The binder, a nanobody, covered a patch of a BrnT family toxin from Candidatus Blackburnbacteria where a loop near the N-terminus, the end of a helix and neighbouring strands come together. This surface mixes aromatic and aliphatic side chains with charged groups and exposed backbone. All structures and binding outcomes here were computed rather than measured.

Target: MPKPVDLSTIEGFDWDEANTIHIAKHNVDPKEAEEVFFDPRYKTIDDPKHSKTEERFVVYGKTGTERLLTVVFTVRSRKFRVVSARDMNREERRLYGKET

Starting nanobody: QVQLVESGGGLVQPGGSLRLSCAASGFTSSISNAGWYRQAPGKQRELVARFNVFGLTLYADSVKGRFTISGDNAKNTVYLQMNSLKPEDTAVYYCNAGRGGKSPDEDGEEYWGQGTQVTVSS

In silico complex, binder last:
């Protein structure tokens, strides 16, 4: 069973006006930010599935339209709360594997 | 080494149902990041349904409520149950599995199957 619903499963995303407006400053909407979490080749610094703190985490990934984003998030009440989402800079694209 | 093999495609009338299977071999762990994509002739490949390592699922708007993605860890198999099929669902369906990187030194991996044809026609 590839669906791990019986463990520390995340229940969804925590969106409100504040974080939606914040990422809109970078022309990112919530759907684009969420798609990064489904990129088969995503890259993250920490594994938020195993974290029990309210630390910030970073995921690098690609949207369905091939846009490369850096997403900063926290885990709150078993939901991902996106704090920031913007286009990757040059160094981040190198870490993700899109530039040499 | 890792191999994904799709099956279950075929010809079906509008309103009908099909269940696609994607059998994985060569994986050292259970499938936890996998999904289905489709490509119609002359179109770009598009996401249909996917689940990730965190247990979340994502569906294309065009298939929500009609398609269901699921899996069976014992068989290392991912399924796509397709109900209320429409001619617009006609495409080659591809299974995709991935493994993300957890550090700067660990690259992500991605695998594709060879596809199974689904044709919805009278």

Numbering is sequential along each chain, with no antibody scheme. Every edit was made to the nanobody and compared with the baseline, the best design up to that point.

## Variant 1: position 50

Arg50→Phe in CDR2 was predicted to destabilize the complex severely. The arginine had hydrogen-bonded to the backbone of target Phe38 and rested against that residue and Pro40. A phenyl ring cannot make that bond, which may be partly why no reliable binding arrangement emerged.

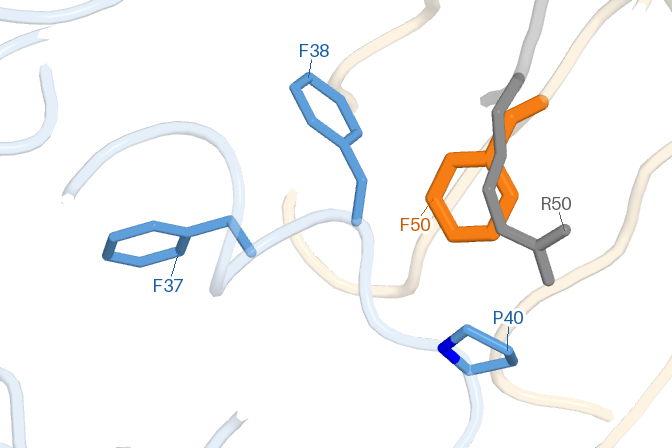
Arg50→Phe near target Phe37, Phe38 and Pro40, with the old side chain gray, the new one orange and target residues blue. Only one of the repeated predictions is pictured each time, with dashes for its possible hydrogen bonds; the text counts only contacts that most of the models share.

## Variant 2: positions 103 and 108

Ser103→Pro and Gly108→Gln, both in CDR3, left predicted binding about the same. As the binder shifted, Pro103 found a nonpolar contact with target Leu95. Position 108 lost its backbone hydrogen bond to target Arg41, and the binder's Pro104 and Asp107 let go of target Lys43. Gains and losses may have balanced, and the starting design remained the baseline.

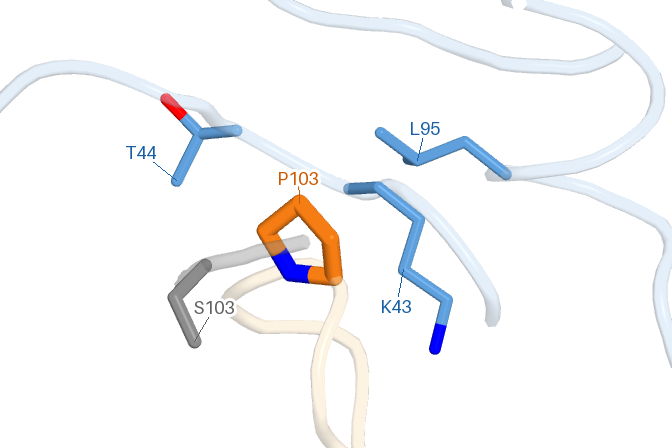
Ser103→Pro near target Lys43, Thr44 and Leu95.

## Variant 3: position 98

Gly98→Lys in CDR3 was predicted to impair binding sharply. The glycine had only grazed target Pro40, yet with lysine the binder could not be placed reliably. A long, charged side chain may not fit here, or the loop may need glycine's backbone freedom.

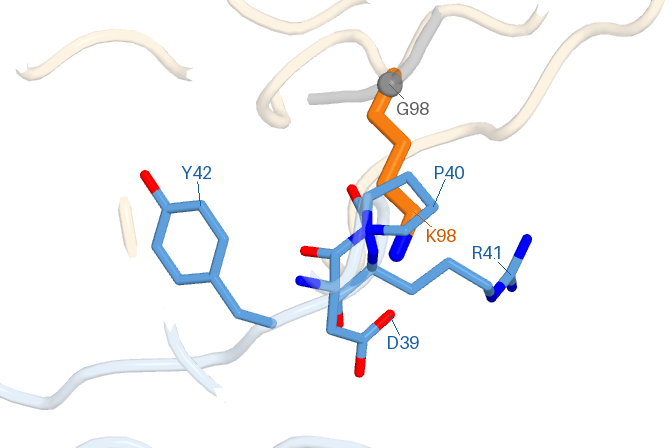
Gly98→Lys, laid onto the baseline pose, near target Asp39, Pro40, Arg41 and Tyr42.

## Variant 4: positions 50, 55, 58 and 98

Together, Arg50→Phe, Gly55→Tyr, Leu58→Ile and Gly98→Asp were predicted to destabilize the complex greatly. No dependable pose was found. Arg50 and Leu58 had both lain against target Phe38, while the glycines had made little or no contact. Since Arg50→Phe was so damaging alone, little could be learned about the other edits.

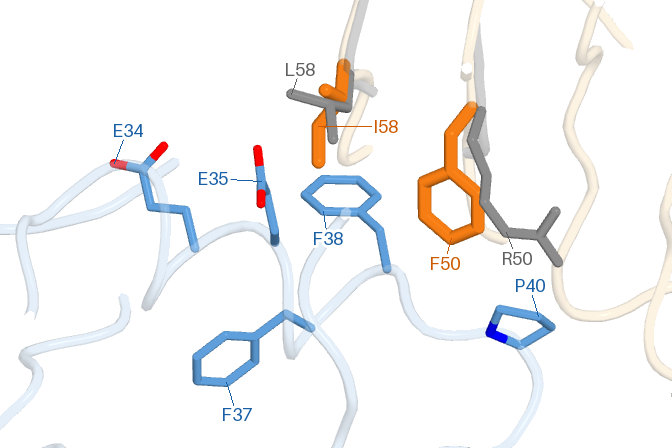
Arg50→Phe and Leu58→Ile, laid onto the baseline pose, near target Phe37, Phe38 and Pro40.

## Variant 5: positions 31, 54, 104 and 106

Ile31→Val in CDR1, Phe54→Tyr in CDR2, and Pro104→Ala and Glu106→Pro in CDR3 were predicted to improve binding. Position 31 stayed clear of the target and 106 stayed marginal. Tyr54 kept contact with target Phe80 but not Ile10, and binder residues 104 and 107 lost their bonds to target Lys43.

The pose shifted, however. The binder's Leu56 reached target Gly12, and its Gly100 and Ser103 formed backbone-to-backbone hydrogen bonds with target Pro40 and Thr44, respectively. That added pairing may explain the gain, though no single edit could be credited. All four were carried forward.

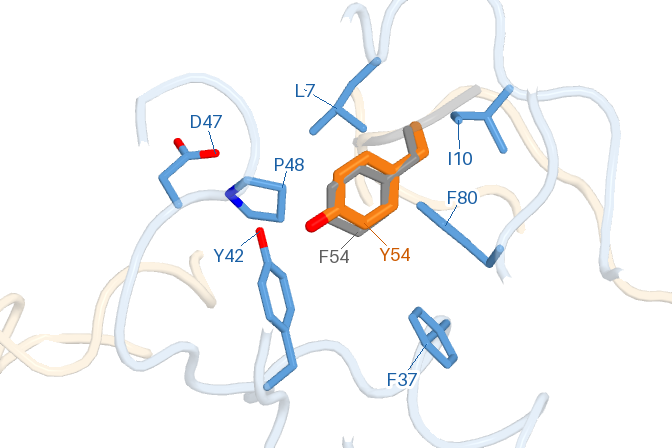
Phe54→Tyr near target Ile10, Phe37, Tyr42 and Phe80.

## Variant 6: positions 33 and 103

Asn33→Leu in CDR1, combined with Ser103→Thr, was predicted to impair binding badly. Leucine lost the asparagine's light contact with target Asp39, Pro40 and Tyr42. Threonine kept the backbone pairing with target Thr44, but not serine's side-chain hydrogen bond there or its contacts with Ile45 and Leu95. The binder moved, and its framework Asp61 lost a salt bridge to target Lys31. Either edit could have been responsible.

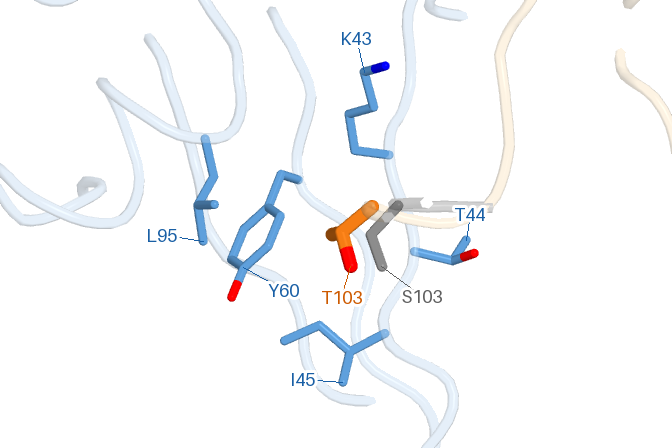
Ser103→Thr near target Thr44, Ile45 and Leu95.

## Variant 7: position 54

Tyr54→Trp was predicted to stabilize the complex. Tyrosine had leaned on target Phe80, whereas tryptophan also reached Ile10, Phe37 and Tyr42 and formed a backbone-to-backbone hydrogen bond with Ile10. The larger indole ring probably filled this hydrophobic hollow more completely, outweighing the loss of the salt bridge between binder Asp61 and target Lys31. Trp54 joined the baseline.

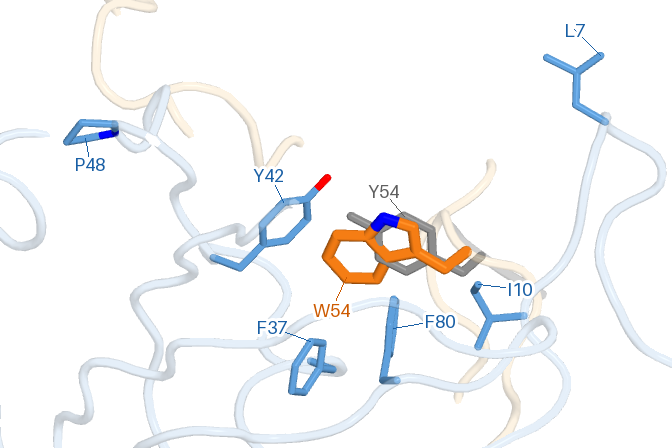
Tyr54→Trp among target Leu7, Ile10, Phe37, Tyr42 and Phe80.

## Variant 8: positions 103 and 106

Ser103→Asp and Pro106→Glu, the latter restoring the starting residue, were predicted to improve binding. Asp103 kept the backbone pairing with target Thr44 and added hydrogen bonds to Lys43 and the backbone of Asp46, despite lying near Asp46's like charge. Glu106 bonded to target Lys43 through its backbone, and binder Asp107 regained its salt bridge to that lysine, although binder Gly100 lost its bond to target Pro40. An acidic loop plausibly suited the lysine. Both edits were kept, their separate shares unknown.

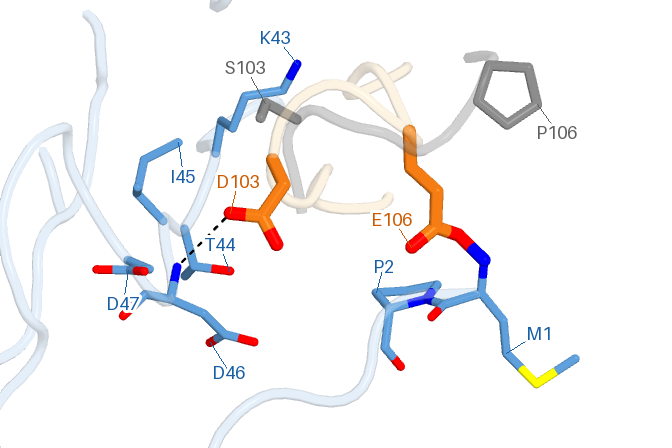
Ser103→Asp and Pro106→Glu near target Lys43, Thr44, Ile45 and Asp46.

## Variant 9: positions 50, 54, 99 and 103

The combination of Arg50→Gln, Trp54→Thr, Arg99→Tyr and Asp103→Tyr was predicted to destabilize the complex heavily. Gln50 still bonded to the backbone of target Phe38 but lost Pro40, and the small Thr54 no longer reached target Phe37 or Tyr42. In CDR3, Tyr99 lost the backbone bond to target Pro40, and Tyr103 lost the aspartate's hydrogen bonds. The pose shifted, with losses too widespread to assign to one edit.

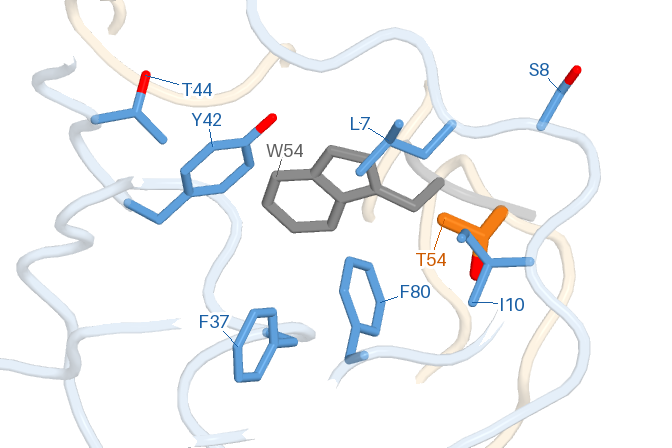
Trp54→Thr among target Leu7, Ile10, Phe37, Tyr42 and Phe80.

## Variant 10: positions 52 and 99

Asn52→Val in CDR2 and Arg99→Phe were predicted to impair binding severely. Asn52 had hydrogen-bonded to the backbone of target Phe37, which valine's side chain cannot do. Arg99 had paired with target Pro40 through its backbone, a bond phenylalanine could in principle keep. With no trustworthy pose, the two effects could not be separated.

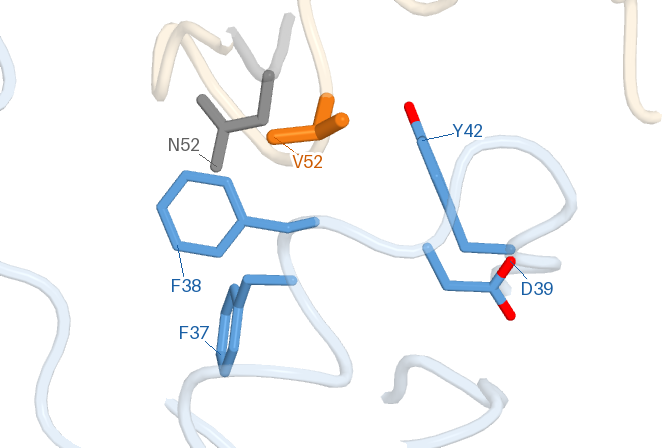
Asn52→Val near target Phe37, Phe38, Asp39 and Tyr42.

## Variant 11: position 33

On its own, Asn33→Val was predicted to destabilize the complex substantially. In this baseline the asparagine hydrogen-bonded to the backbone of target Pro40. Valine replaced that bond with nonpolar contacts to target Phe38, Pro40 and Tyr42, while binder Val53 and Leu56 lost touch with target Tyr42 and Glu11, respectively. The site seemed to prefer a polar side chain, consistent with the earlier leucine variant.

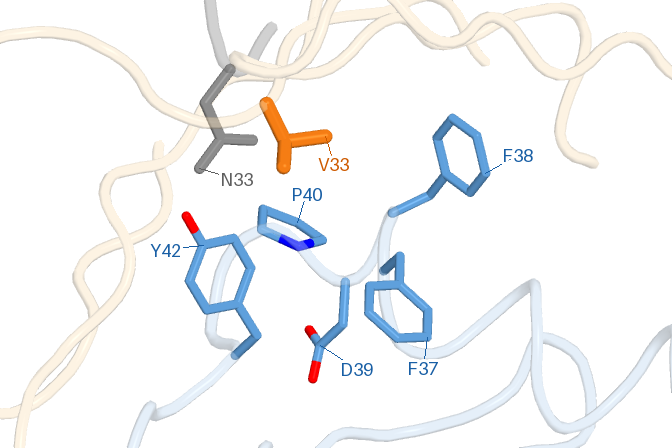
Asn33→Val near target Phe38, Pro40 and Tyr42.

## Variant 12: positions 54 and 58

With Trp54→Phe and Leu58→Lys, the edits were predicted to impair binding greatly. The smaller ring retained target Leu7, Phe37 and Phe80 but lost Ile10 and Tyr42. Lys58 still lay against target Phe38, bringing a charge to a hydrophobic contact. Poorer filling of the hollow, the new charge, or both may have been the cause.

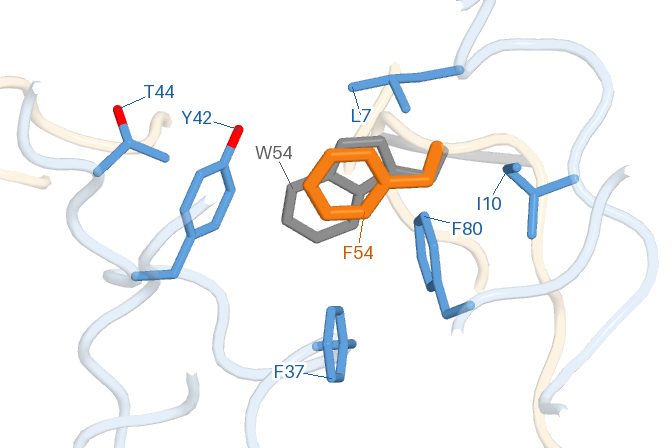
Trp54→Phe among target Leu7, Ile10, Phe37, Tyr42 and Phe80.

## Variant 13: positions 50, 56, 58 and 101

Arg50→Thr, Leu56→Phe, Leu58→Phe and Gly101→Asn were predicted to destabilize the complex drastically. The three original CDR2 side chains had all met target Phe38, with Leu56 also touching Ile10, Glu11, Phe13 and Phe80. In CDR3, Gly101 had paired with the backbone of target Tyr42 and Thr44. Disturbing both regions may explain why the binder's position became uncertain.

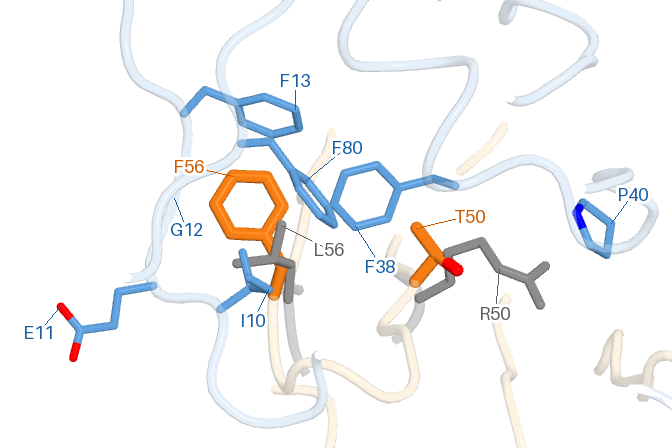
Leu56→Phe and Arg50→Thr, laid onto the baseline pose, near target Ile10, Phe13, Phe38, Pro40 and Phe80.

## Variant 14: positions 53, 96, 108 and 110

Val53→Met in CDR2, with Asn96→Tyr, Gly108→Trp and Glu110→Lys in CDR3, was predicted to impair binding profoundly. Val53 had touched target Tyr42, and the other three had lined target Pro40 and Arg41. No credible pose resulted. Added bulk and a positive charge beside the target's arginine were plausible but unproven causes.

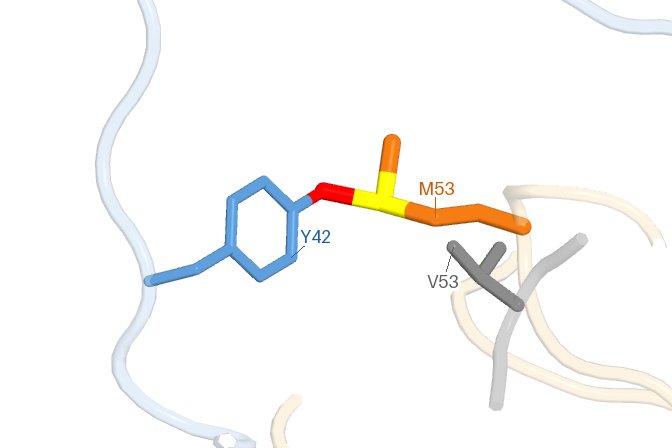
Val53→Met beside target Tyr42.

## Variant 15: positions 50, 52, 55 and 108

Arg50→Phe, Asn52→Asp, Gly55→Phe and Gly108→Ala were predicted to destabilize the complex markedly, leaving its geometry unresolved. Arg50 and Asn52 had bonded to the backbone of target Phe38 and Phe37, and neither replacement normally donates a side-chain hydrogen bond. Gly55 had skimmed target Ile10, and Gly108 had bonded to target Arg41. Arg50→Phe alone might have accounted for the result.

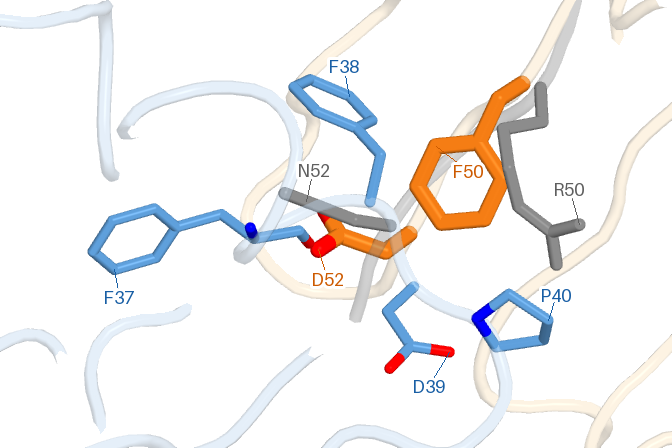
Arg50→Phe and Asn52→Asp, laid onto the baseline pose, near target Phe37, Phe38, Asp39 and Pro40.

## Variant 16: position 100

Gly100→Phe in CDR3 was predicted to impair binding strongly. Glycine had only brushed target Pro40 and Tyr42, whereas the new ring rested against Tyr42. The contacts did not explain the decline. Possibly the loop needed glycine's flexibility next to the target strand.

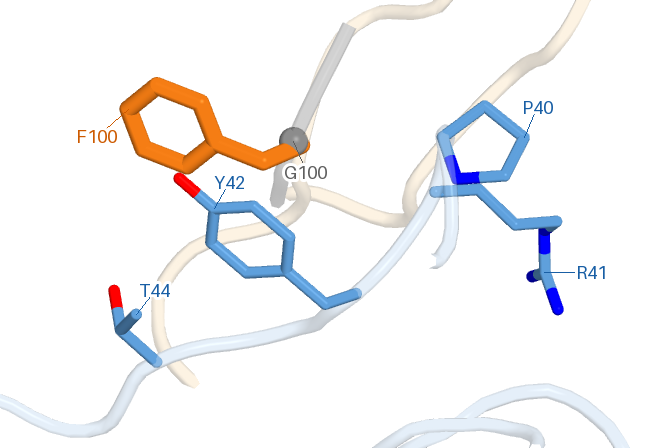
Gly100→Phe near target Pro40, Arg41, Tyr42 and Thr44.

## Variant 17: positions 50 and 107

Arg50→Glu paired with Asp107→Ile was predicted to destabilize the complex severely. Glu50 still touched target Phe38 but lost the bond to its backbone, and Ile107 could not form the salt bridge with target Lys43. Binder Gly101 and Asp103 also lost bonds to target Thr44, while binder Asn33 switched backbone partners. Both CDR2 and CDR3 thus appeared less well anchored.

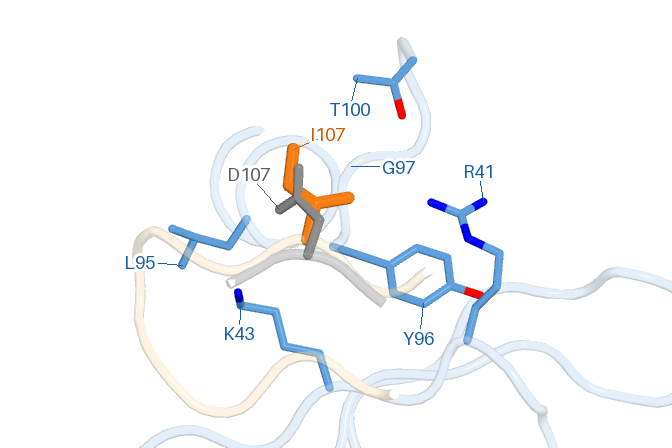
Asp107→Ile near target Arg41, Lys43 and Leu95.

## Variant 18: positions 53, 56, 100 and 110

Val53→Phe, Leu56→Tyr, Gly100→His and Glu110→Asp were predicted to impair binding by a wide margin. Yet each added contacts: Phe53 reached target Met1 and bonded to Tyr42, Tyr56 reached target Gly12, His100 lay against target Tyr42 and Thr44, and Asp110 formed a salt bridge with target Arg41. Binder Arg50, however, lost its hydrogen bond to target Phe38. That loss, or replacing Gly100 again, may have outweighed the additions.

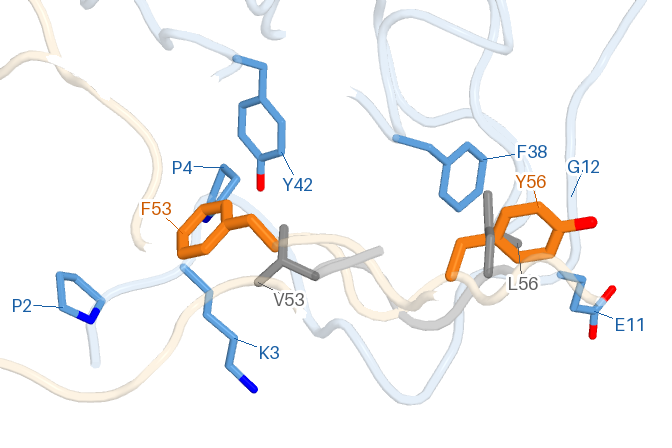
Leu56→Tyr and Val53→Phe near target Glu11, Gly12, Phe38 and Tyr42.

## Variant 19: positions 51, 55, 56 and 101

Phe51→Leu, Gly55→Ser, Leu56→Tyr and Gly101→Ser were predicted to destabilize the complex greatly. Positions 51 and 55 made at most faint contact before and after, but Tyr56 lost target Ile10 and Phe80. Ser101 kept the backbone pairing with target Tyr42 and Thr44 and touched Lys43. Further along, binder Asp103 lost bonds to target Thr44 and Asp46, and Asp107 lost its salt bridge. Even a small side chain at 101 may have displaced the loop, though this was not tested alone.

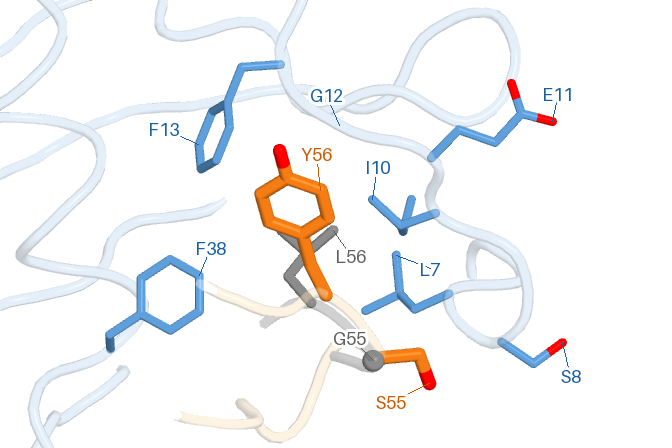
Leu56→Tyr and Gly55→Ser near target Ile10, Glu11, Phe13 and Phe38.

## The final design and the target's preferences

Variant 8 was the best overall, with a confidently modelled interface and far better predicted binding than the start. Its net edits were Ile31→Val, Phe54→Trp, Ser103→Asp and Pro104→Ala.

Final nanobody: QVQLVESGGGLVQPGGSLRLSCAASGFTSSVSNAGWYRQAPGKQRELVARFNVWGLTLYADSVKGRFTISGDNAKNTVYLQMNSLKPEDTAVYYCNAGRGGKDADEDGEEYWGQGTQVTVSS

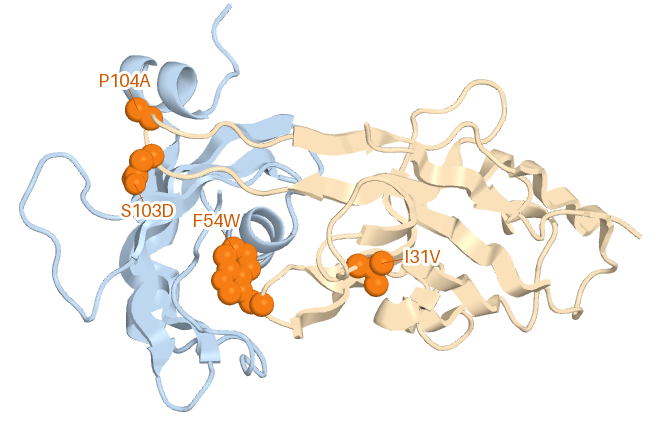
The final complex, with the target pale blue, the binder pale orange and side chains that differ from the start as orange spheres.

The predictions favored a large aromatic at binder position 54, where tryptophan spanned target Leu7, Ile10, Phe37, Tyr42 and Phe80. Beside it, aliphatic Val53, Leu56 and Leu58 covered the hydrophobic surface from target Tyr42 to Phe38, although they were only ever edited in combinations.

They also favored polar side chains that could bond to exposed target backbone: Asn33 to Pro40, Arg50 to Phe38 and, on less direct evidence, Asn52 to Phe37. In CDR3, the preferred arrangement was a glycine-rich stretch pairing with the target's backbone from Pro40 to Thr44, followed by acidic residues at 103, 106 and 107 near target Lys43.

The clearest things to avoid, judging by the predictions, were hydrophobic replacements at binder positions 33 and 50 and large side chains at Gly98 and Gly100. Extra contacts alone did not improve predicted binding, particularly when they came at the cost of a hydrogen bond to the target's backbone.